The target is FliW, a flagellar assembly factor from Bacillota. Its binding site spreads across strands and loops rich in nonpolar side chains and extends to a helix near the C-terminus.

Target sequence: MEIETTQFGRIDVREEDVITFPSGMIGFEEVRRYALLDHQPGSVFRFLQAVEEPGLAFILVDPRPFFPEYRLSLRREELAELEPNESGEIEVYGVVTLPGAVEKATVNLKAPVLIHRGRRLGMQWVLEEEDYPTRQLLFDGRWAAVRAG

The starting design is a helical minibinder of 66 residues: MSREEFLAGLSPRERRLFEYYEQLYEIFEKYGSKEESRKYSPMFTDRAEQVDEYLRRRGGRGRRRR

The two are predicted to dock like this:
Amino acid sequence: MEIETTQFGRIDVREEDVITFPSGMIGFEEVRRYALLDHQPGSVFRFLQAVEEPGLAFILVDPRPFFPEYRLSLRREELAELEPNESGEIEVYGVVTLPGAVEKATVNLKAPVLIHRGRRLGMQWVLEEEDYPTRQLLFDGRWAAVRAG
Amino acid sequence: MSREEFLAGLSPRERRLFEYYEQLYEIFEKYGSKEESRKYSPMFTDRAEQVDEYLRRRGGRGRRRR
Repeated sequence: MEIETTQFGRIDVREEDVITFPSGMIGFEEVRRYALLDHQPGSVFRFLQAVEEPGLAFILVDPRPFFPEYRLSLRREELAELEPNESGEIEVYGVVTLPGAVEKATVNLKAPVLIHRGRRLGMQWVLEEEDYPTRQLLFDGRWAAVRAG
Repeated sequence: MSREEFLAGLSPRERRLFEYYEQLYEIFEKYGSKEESRKYSPMFTDRAEQVDEYLRRRGGRGRRRR
């Protein structure tokens, strides 16, 4: 199907790339259908684009390469909205925000996005017992200094 | 110090993190700097406060955590 997007223009989306979020994303609970888009081949970043809201998109990243100690201890009932059976792997993402500069980019480690690609189901889950921040910096200042030089 | 000299001094993990920085820089250059009128997009607007408020409204008492 073809969808309109503010950031990416008109794009073709395959049905298998549409992920349903039965409870939506936090703050956008009524928007339930998203296309999972690659930034480009080999990129660690992906986009989660609302199918029906052209201006609504998120940047996603697997936080574990950045934070090897990041751990999710999820129980079966916490994963109920993903309908987990033996098939398929659940992918874990943090939502990335780019507020004006890459060196200020943050990832939300407190409320990860979980996607079961086989089921085409997703959820945003809040880690209540873990003391993870909602605004974890992805990068330190040394990378910005290298580009500025 | 040249870029090549800088990169040669990085560990394999540090080099991957720098590559991730460059990937995100490309996203910012392509979509963020050209479209300032998109100030309401979650890609470029801090939405962490909305998550914090959600937590305060729900998590002030027993939340599901397994």

All structures and binding changes described here are computed predictions, and none is measured. Each step makes one or more replacements in the running best, initially the starting design.

## Step 1

Should we expect A48V+Q50M to boost binding? No, expect little change. In binder helix 4, Val48 keeps alanine's contact with target Arg135 and adds Thr134, while Met50 rests on target Phe28, which glutamine only grazes. Binder Asp52, however, loses its salt bridge to target Arg135, possibly cancelling the added packing. Neither replacement is kept.

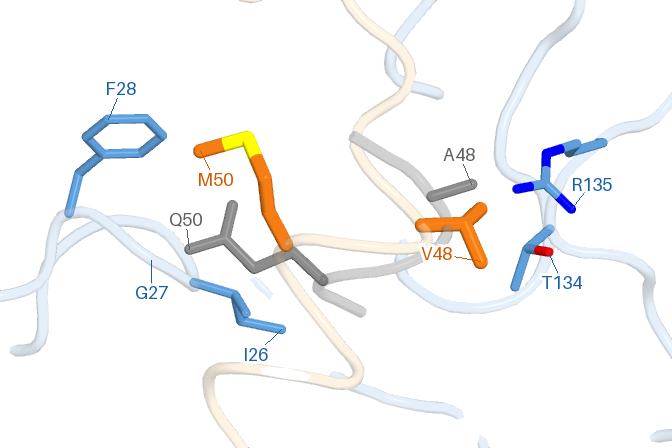
A48V+Q50M, with old side chains in gray, new ones in orange, and target Ile26, Gly27, Phe28, Thr134 and Arg135 in blue. Throughout, dashed lines are the polar contacts of just the one model drawn; only those that persist from model to model count as bonds in the text.

## Step 2

Is E14D+R66K predicted to improve on the running best? No, they are roughly equal, and the pair is dropped. Though shorter, Asp14 in binder helix 2 preserves the salt bridge to target Arg142 and also touches Trp143. Binder position 66 makes no lasting contact as arginine or lysine.

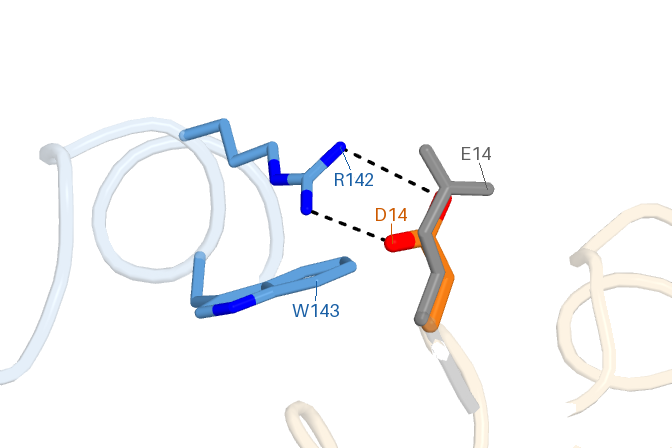
E14D beside target Arg142 and Trp143.

## Step 3

Suppose Y25L were present: would predicted binding be poorer? No, about as good as before. In binder helix 2, Tyr25 lies against target Val102 and Arg147, whereas leucine reaches only Val102. A smaller nonpolar side chain seems sufficient, but it brings no gain, so tyrosine stays.

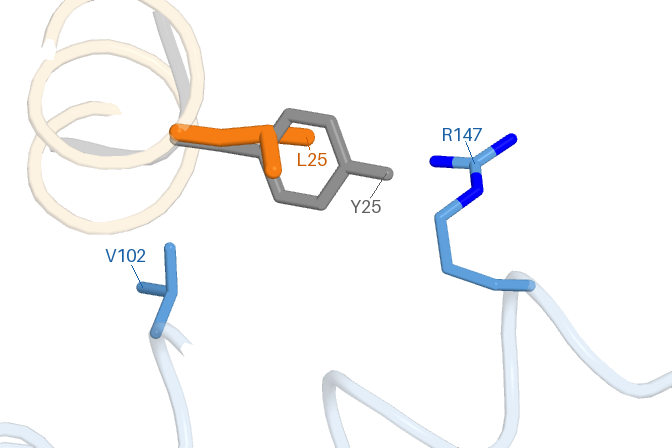
Y25L with target Val102 and Arg147.

## Step 4

What is the verdict on Y31R: a help, a hindrance, or neither? A large predicted hindrance, and it is rejected. Tyr31 in binder helix 2 nestles against target Gln7, Phe8 and Phe47. The arginine variant cannot be placed reliably, so its contacts are unknown, but a flexible, charged side chain probably suits this aromatic patch poorly.

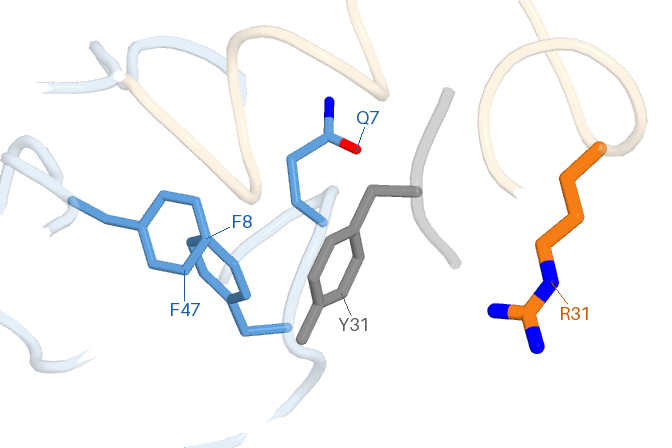
Y31R overlaid on the earlier design's pose, with target Gln7, Phe8 and Phe47.

## Step 5

Is Y31T+G59H likely to boost binding? No, expect a decline. Binder Thr31 still meets target Gln7 but lacks tyrosine's contacts with Phe8 and Phe47. Position 59 in binder helix 4 has no stable partner before or after. Lost aromatic packing is the likelier cause, though the replacements are not separated, and both are dropped.

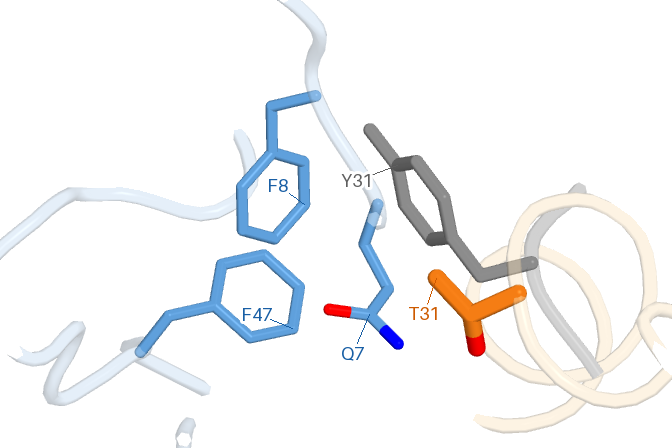
Y31T with target Gln7, Phe8 and Phe47.

## Step 6

Is the R47H variant predicted to be an improvement on the running best? Yes, an improvement, and it is carried forward. Arg47 in binder helix 4 leans on target Phe28. Histidine hydrogen-bonds to the backbone of target Ile26 and packs against Phe58 and Val95, while binder Val51 gains target Ala111.

A compact ring that can hydrogen-bond plausibly fits these nonpolar surroundings better than a long, charged chain. The gain comes despite losses elsewhere, including the salt bridge from binder Glu14 to target Arg142.

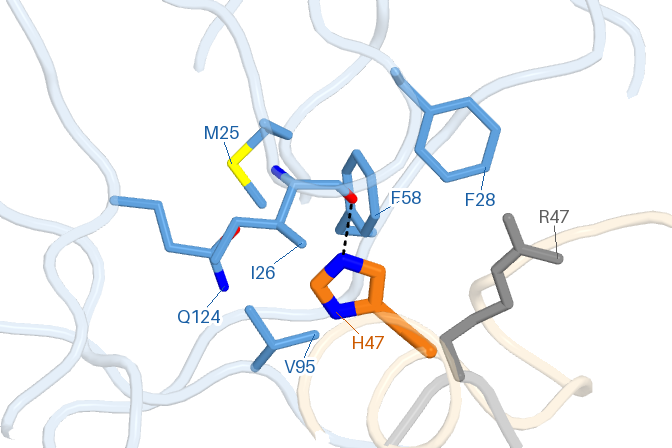
R47H among target Met25, Ile26, Phe28, Phe58, Val95 and Gln124.

## Step 7

Suppose the binder carried F28L: would it be predicted to bind more poorly? No, better, and F28L joins R47H in the running best. In binder helix 2, leucine keeps phenylalanine's contacts with target Leu98, Gly100 and Val102 and adds Ala101. It may follow this stretch of the target more closely than a broad, flat ring can. Binder Glu14 also regains its bridge to target Arg142, and binder Lys34 hydrogen-bonds to the backbone of target Thr6.

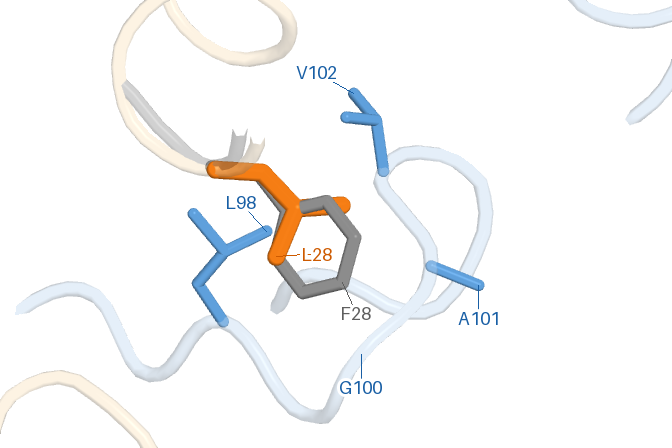
F28L with target Leu98, Gly100, Ala101 and Val102.

## Step 8

On this new running best, is Y31R a help, a hindrance, or neither? A severe hindrance to predicted binding. It removes the binder ring that sits against target Gln7, Phe8 and Phe47, and again no trustworthy pose emerges. The improvements elsewhere apparently cannot compensate, so binder Tyr31 stays.

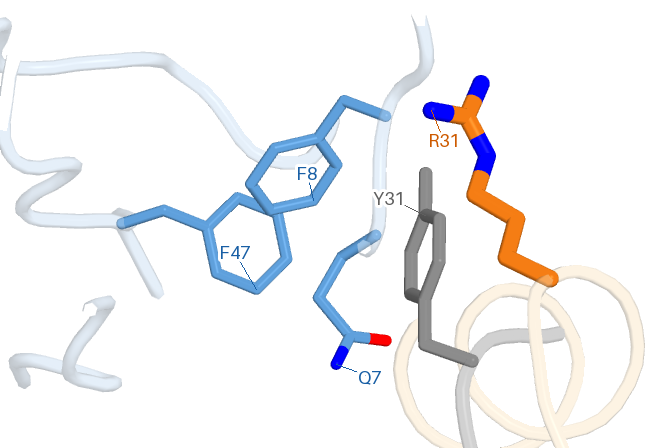
Y31R superimposed on the earlier design's pose, beside target Gln7, Phe8 and Phe47.

## Step 9

Should we expect a boost from R65H? No, expect essentially no change. Position 65 lies in the binder's tail, where neither arginine nor histidine holds a contact with the target. The running best stands.

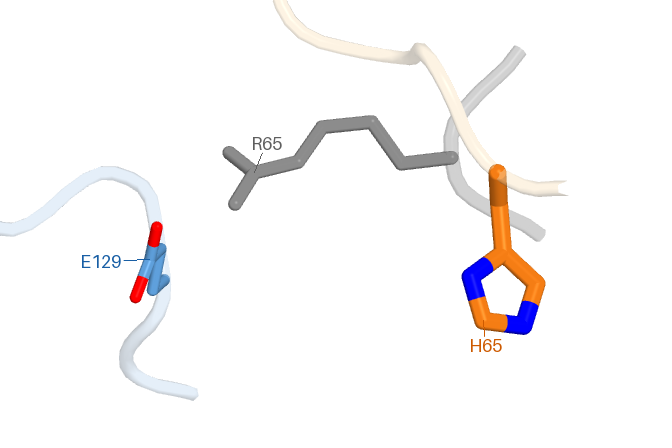
R65H with target Glu129.

## Step 10

Is R65K predicted to outperform the running best? No, they are about level, and arginine stays. Lysine preserves the charge of the binder's tail and likewise finds no steady partner. Small contact changes elsewhere have no evident net effect.

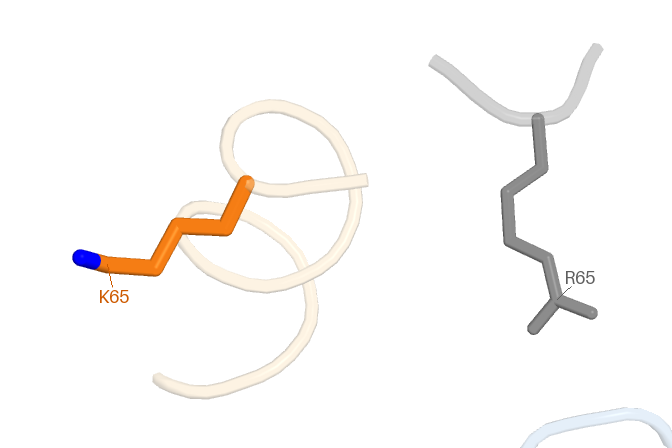
R65K, with the old binder laid onto the new pose and no target residue near enough to draw.

## Step 11

Suppose E26N+S41L were present: would modelled binding be poorer? Yes, much poorer, and both are discarded. In binder helix 2, Asn26 loses glutamate's hydrogen bond to target Gln40. Binder loop residue Ser41 brushes target Gln7, Gly55 and Ala57, while the bulkier leucine makes no lasting contact. The salt bridge from binder Glu22 to target Arg147 also disappears. Lost polar bonds or a disturbed loop could be responsible.

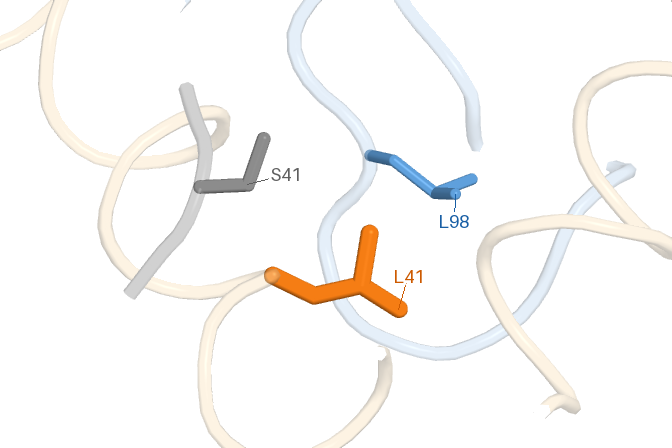
S41L and target Leu98, with the old binder laid onto the new pose.

## Step 12

Does Y54S help binding, hinder it, or do neither? It is predicted to hinder it greatly. Tyr54 in binder helix 4 covers target Ile26 and Val126, whereas serine scarcely reaches Ile26. Serine offers a hydroxyl without a ring, which suggests that this nonpolar patch needs a large packing surface. Tyrosine stays.

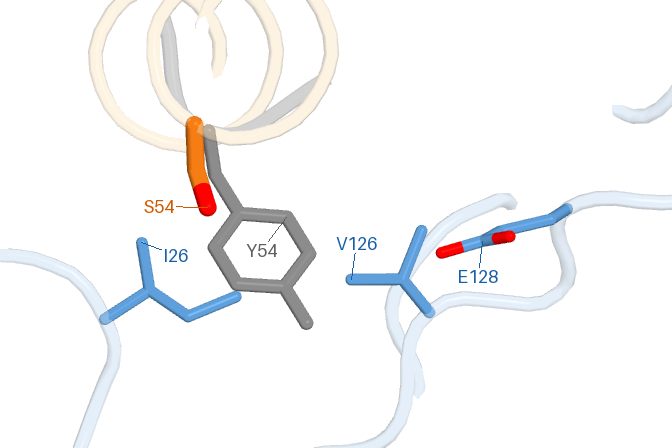
Y54S with target Ile26, Val126 and Glu128.

## Step 13

Should we expect E26T+Y54F to strengthen binding? No, expect a steep decline. Binder Phe54 retains tyrosine's packing against target Ile26 and Val126, but binder Thr26 loses the hydrogen bond to target Gln40. Together with step 11, this hints that glutamate's reach or charge matters, although the missing tyrosine hydroxyl could also contribute. Neither replacement is kept.

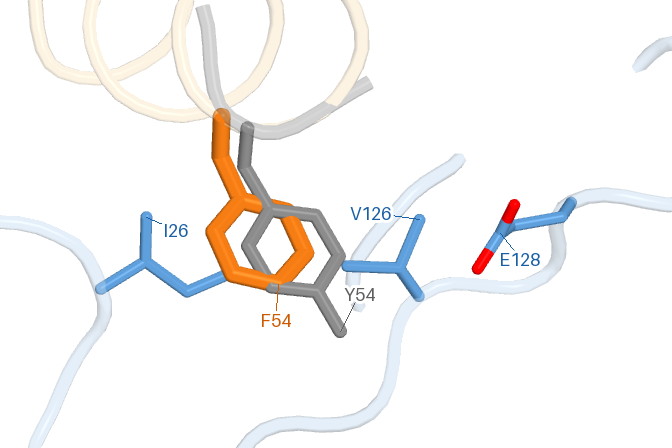
Y54F with target Ile26, Val126 and Glu128.

## Step 14

Is E22R+Y25E a predicted improvement on the running best? No, it is roughly equal and is set aside. In binder helix 2, Arg22 gives up glutamate's salt bridge to target Arg147. Binder Glu25 keeps tyrosine's contact with target Val102 but not with Arg147. As in step 3, contact with this target arginine appears dispensable.

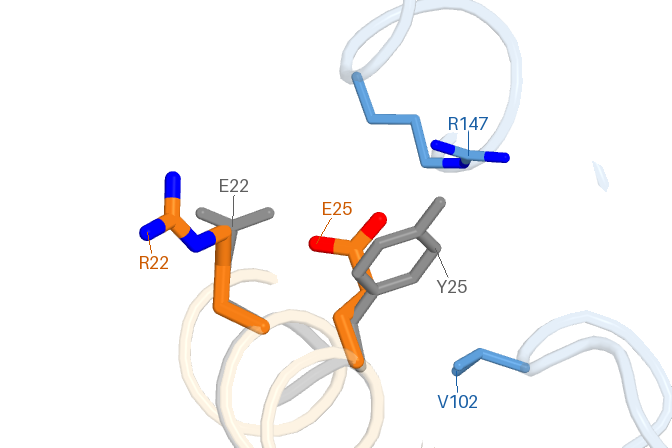
E22R+Y25E with target Val102 and Arg147.

## Step 15

With L28I in place, would predicted binding be poorer? Yes, poorer, so leucine stays. Binder Ile28 still touches target Leu98 and Gly100 but loses Ala101 and Val102. The two side chains are the same size, pointing to shape as the cause: isoleucine branches nearer the backbone and seems to cover this surface less well.

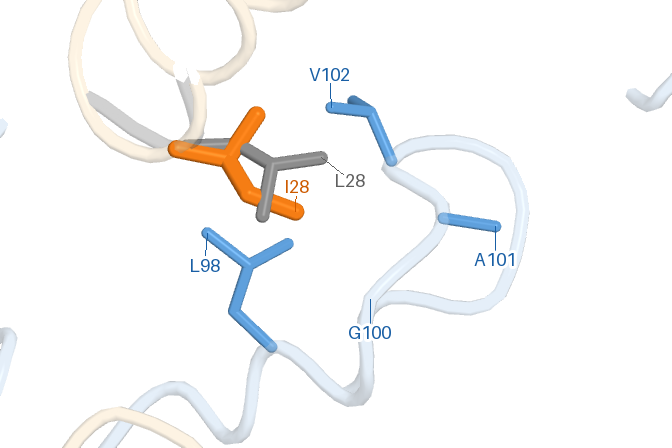
L28I with target Leu98, Gly100, Ala101 and Val102.

## Step 16

What is the verdict on L28V+P42L: help, hindrance, or neither? A major predicted hindrance, and the pair is dropped. Binder Val28 keeps target Leu98 and Val102 but loses Gly100 and Ala101. In the binder's loop, Leu42 retains proline's contacts with target Phe28 and Leu56, yet both it and binder Met43 lose target Phe58. Valine's shorter reach and the loss of proline's rigidity may each contribute.

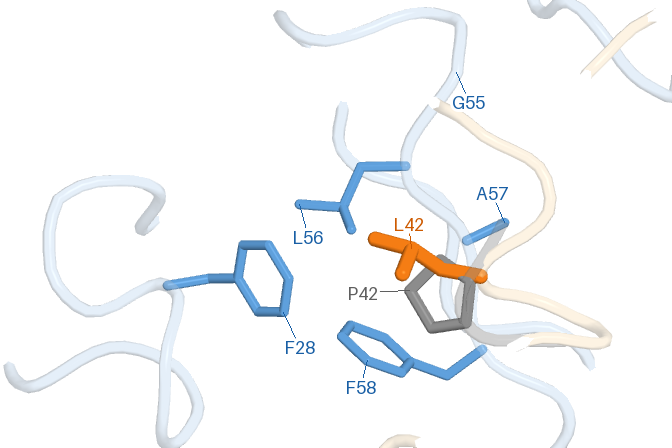
P42L among target Phe28, Gly55, Leu56, Ala57 and Phe58.

## Step 17

Is a boost likely from Y21V+L28S? No, expect a sharp decline. Tyr21 in binder helix 2 touches target Val102, Phe139, Trp143 and Arg147 and hydrogen-bonds to Glu103. Valine keeps only Val102 and Phe139 of these, adding target Phe45. Binder Ser28 merely skims target Gln7 and Leu98, and the whole pose shifts. Shrinking both side chains probably unseats the helix, and neither replacement is kept.

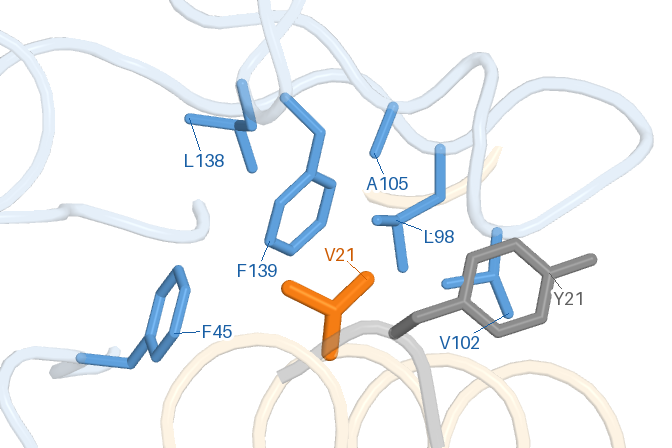
Y21V with target Phe45, Leu98, Val102 and Phe139, the old binder laid onto the new pose.

## Step 18

Is I27Y predicted to improve on the running best? No, it is a large setback and is rejected. Ile27 in binder helix 2 fits against target His39, Phe45 and Phe47, and tyrosine trades Phe45 for target Phe8. Farther along the helix, binder Arg13 and Tyr20 lose their hold on target Phe66. The bulkier ring may nudge the helix out of its preferred position.

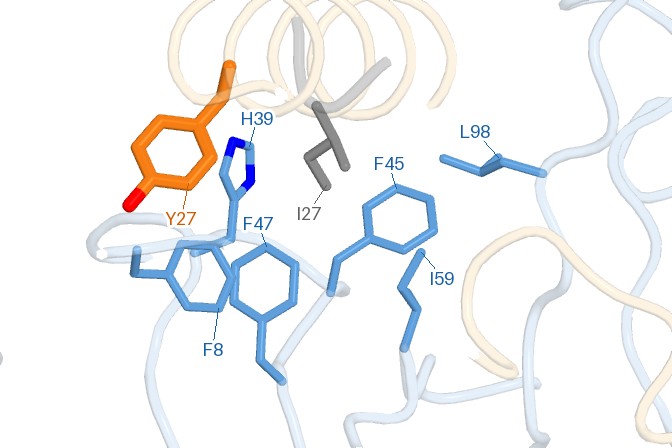
I27Y among target Phe8, His39, Phe45 and Phe47.

## Step 19

Suppose F18Y+K34N were present: would the design be predicted to bind more poorly? No, better, and both are carried forward. In binder helix 2, Tyr18 keeps phenylalanine's contact with target Trp143 but loses Val146. Binder loop residue Asn34 gives up lysine's hydrogen bond to the backbone of target Thr6 and only grazes Thr6 and Gln7. These contacts do not explain the gain, and neither replacement can be credited alone.

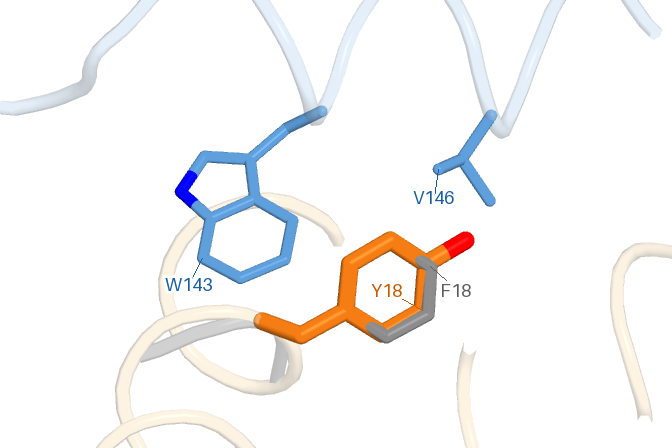
F18Y with target Trp143 and Val146.

## What FliW wants from a binder

The overall best design carries F18Y+F28L+K34N+R47H and is predicted to bind far better than the start.

Its sequence: MSREEFLAGLSPRERRLYEYYEQLYEILEKYGSNEESRKYSPMFTDHAEQVDEYLRRRGGRGRRRR

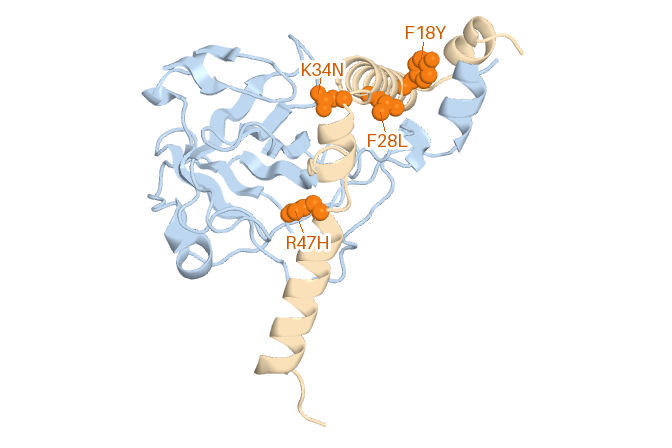
The whole final complex, with the target in pale blue, the binder in pale orange and side chains that differ from the start as orange spheres.

Along binder helix 2, the predictions favor closely fitted nonpolar side chains: Tyr31 against target Phe8 and Phe47, Ile27 against target Phe45 and Phe47, and Leu28 along target Leu98 to Val102. At binder position 28, leucine surpasses both phenylalanine and isoleucine. In binder helix 4, they favor a compact, hydrogen-bonding His47 by the backbone of target Ile26, and a large ring at position 54 over target Ile26 and Val126.

The binder's aromatic Tyr21, acidic Glu26, small Ser41 and rigid Pro42 also look worth keeping, as do Tyr18 and Asn34, though this evidence comes only from paired replacements. Binder Met43 packs into the target's nonpolar surface and forms backbone hydrogen bonds, but is never varied. Binder positions 14, 22, 25, 48, 50, 65 and 66 tolerate the replacements tried without benefiting.

The predictions argue against arginine at binder position 31, stripping the ring from 31 or 54, enlarging 27 to tyrosine, and branching near the backbone at 28. Overall, they favor matching the shape of FliW's nonpolar patches over adjusting charges near its C-terminal helix.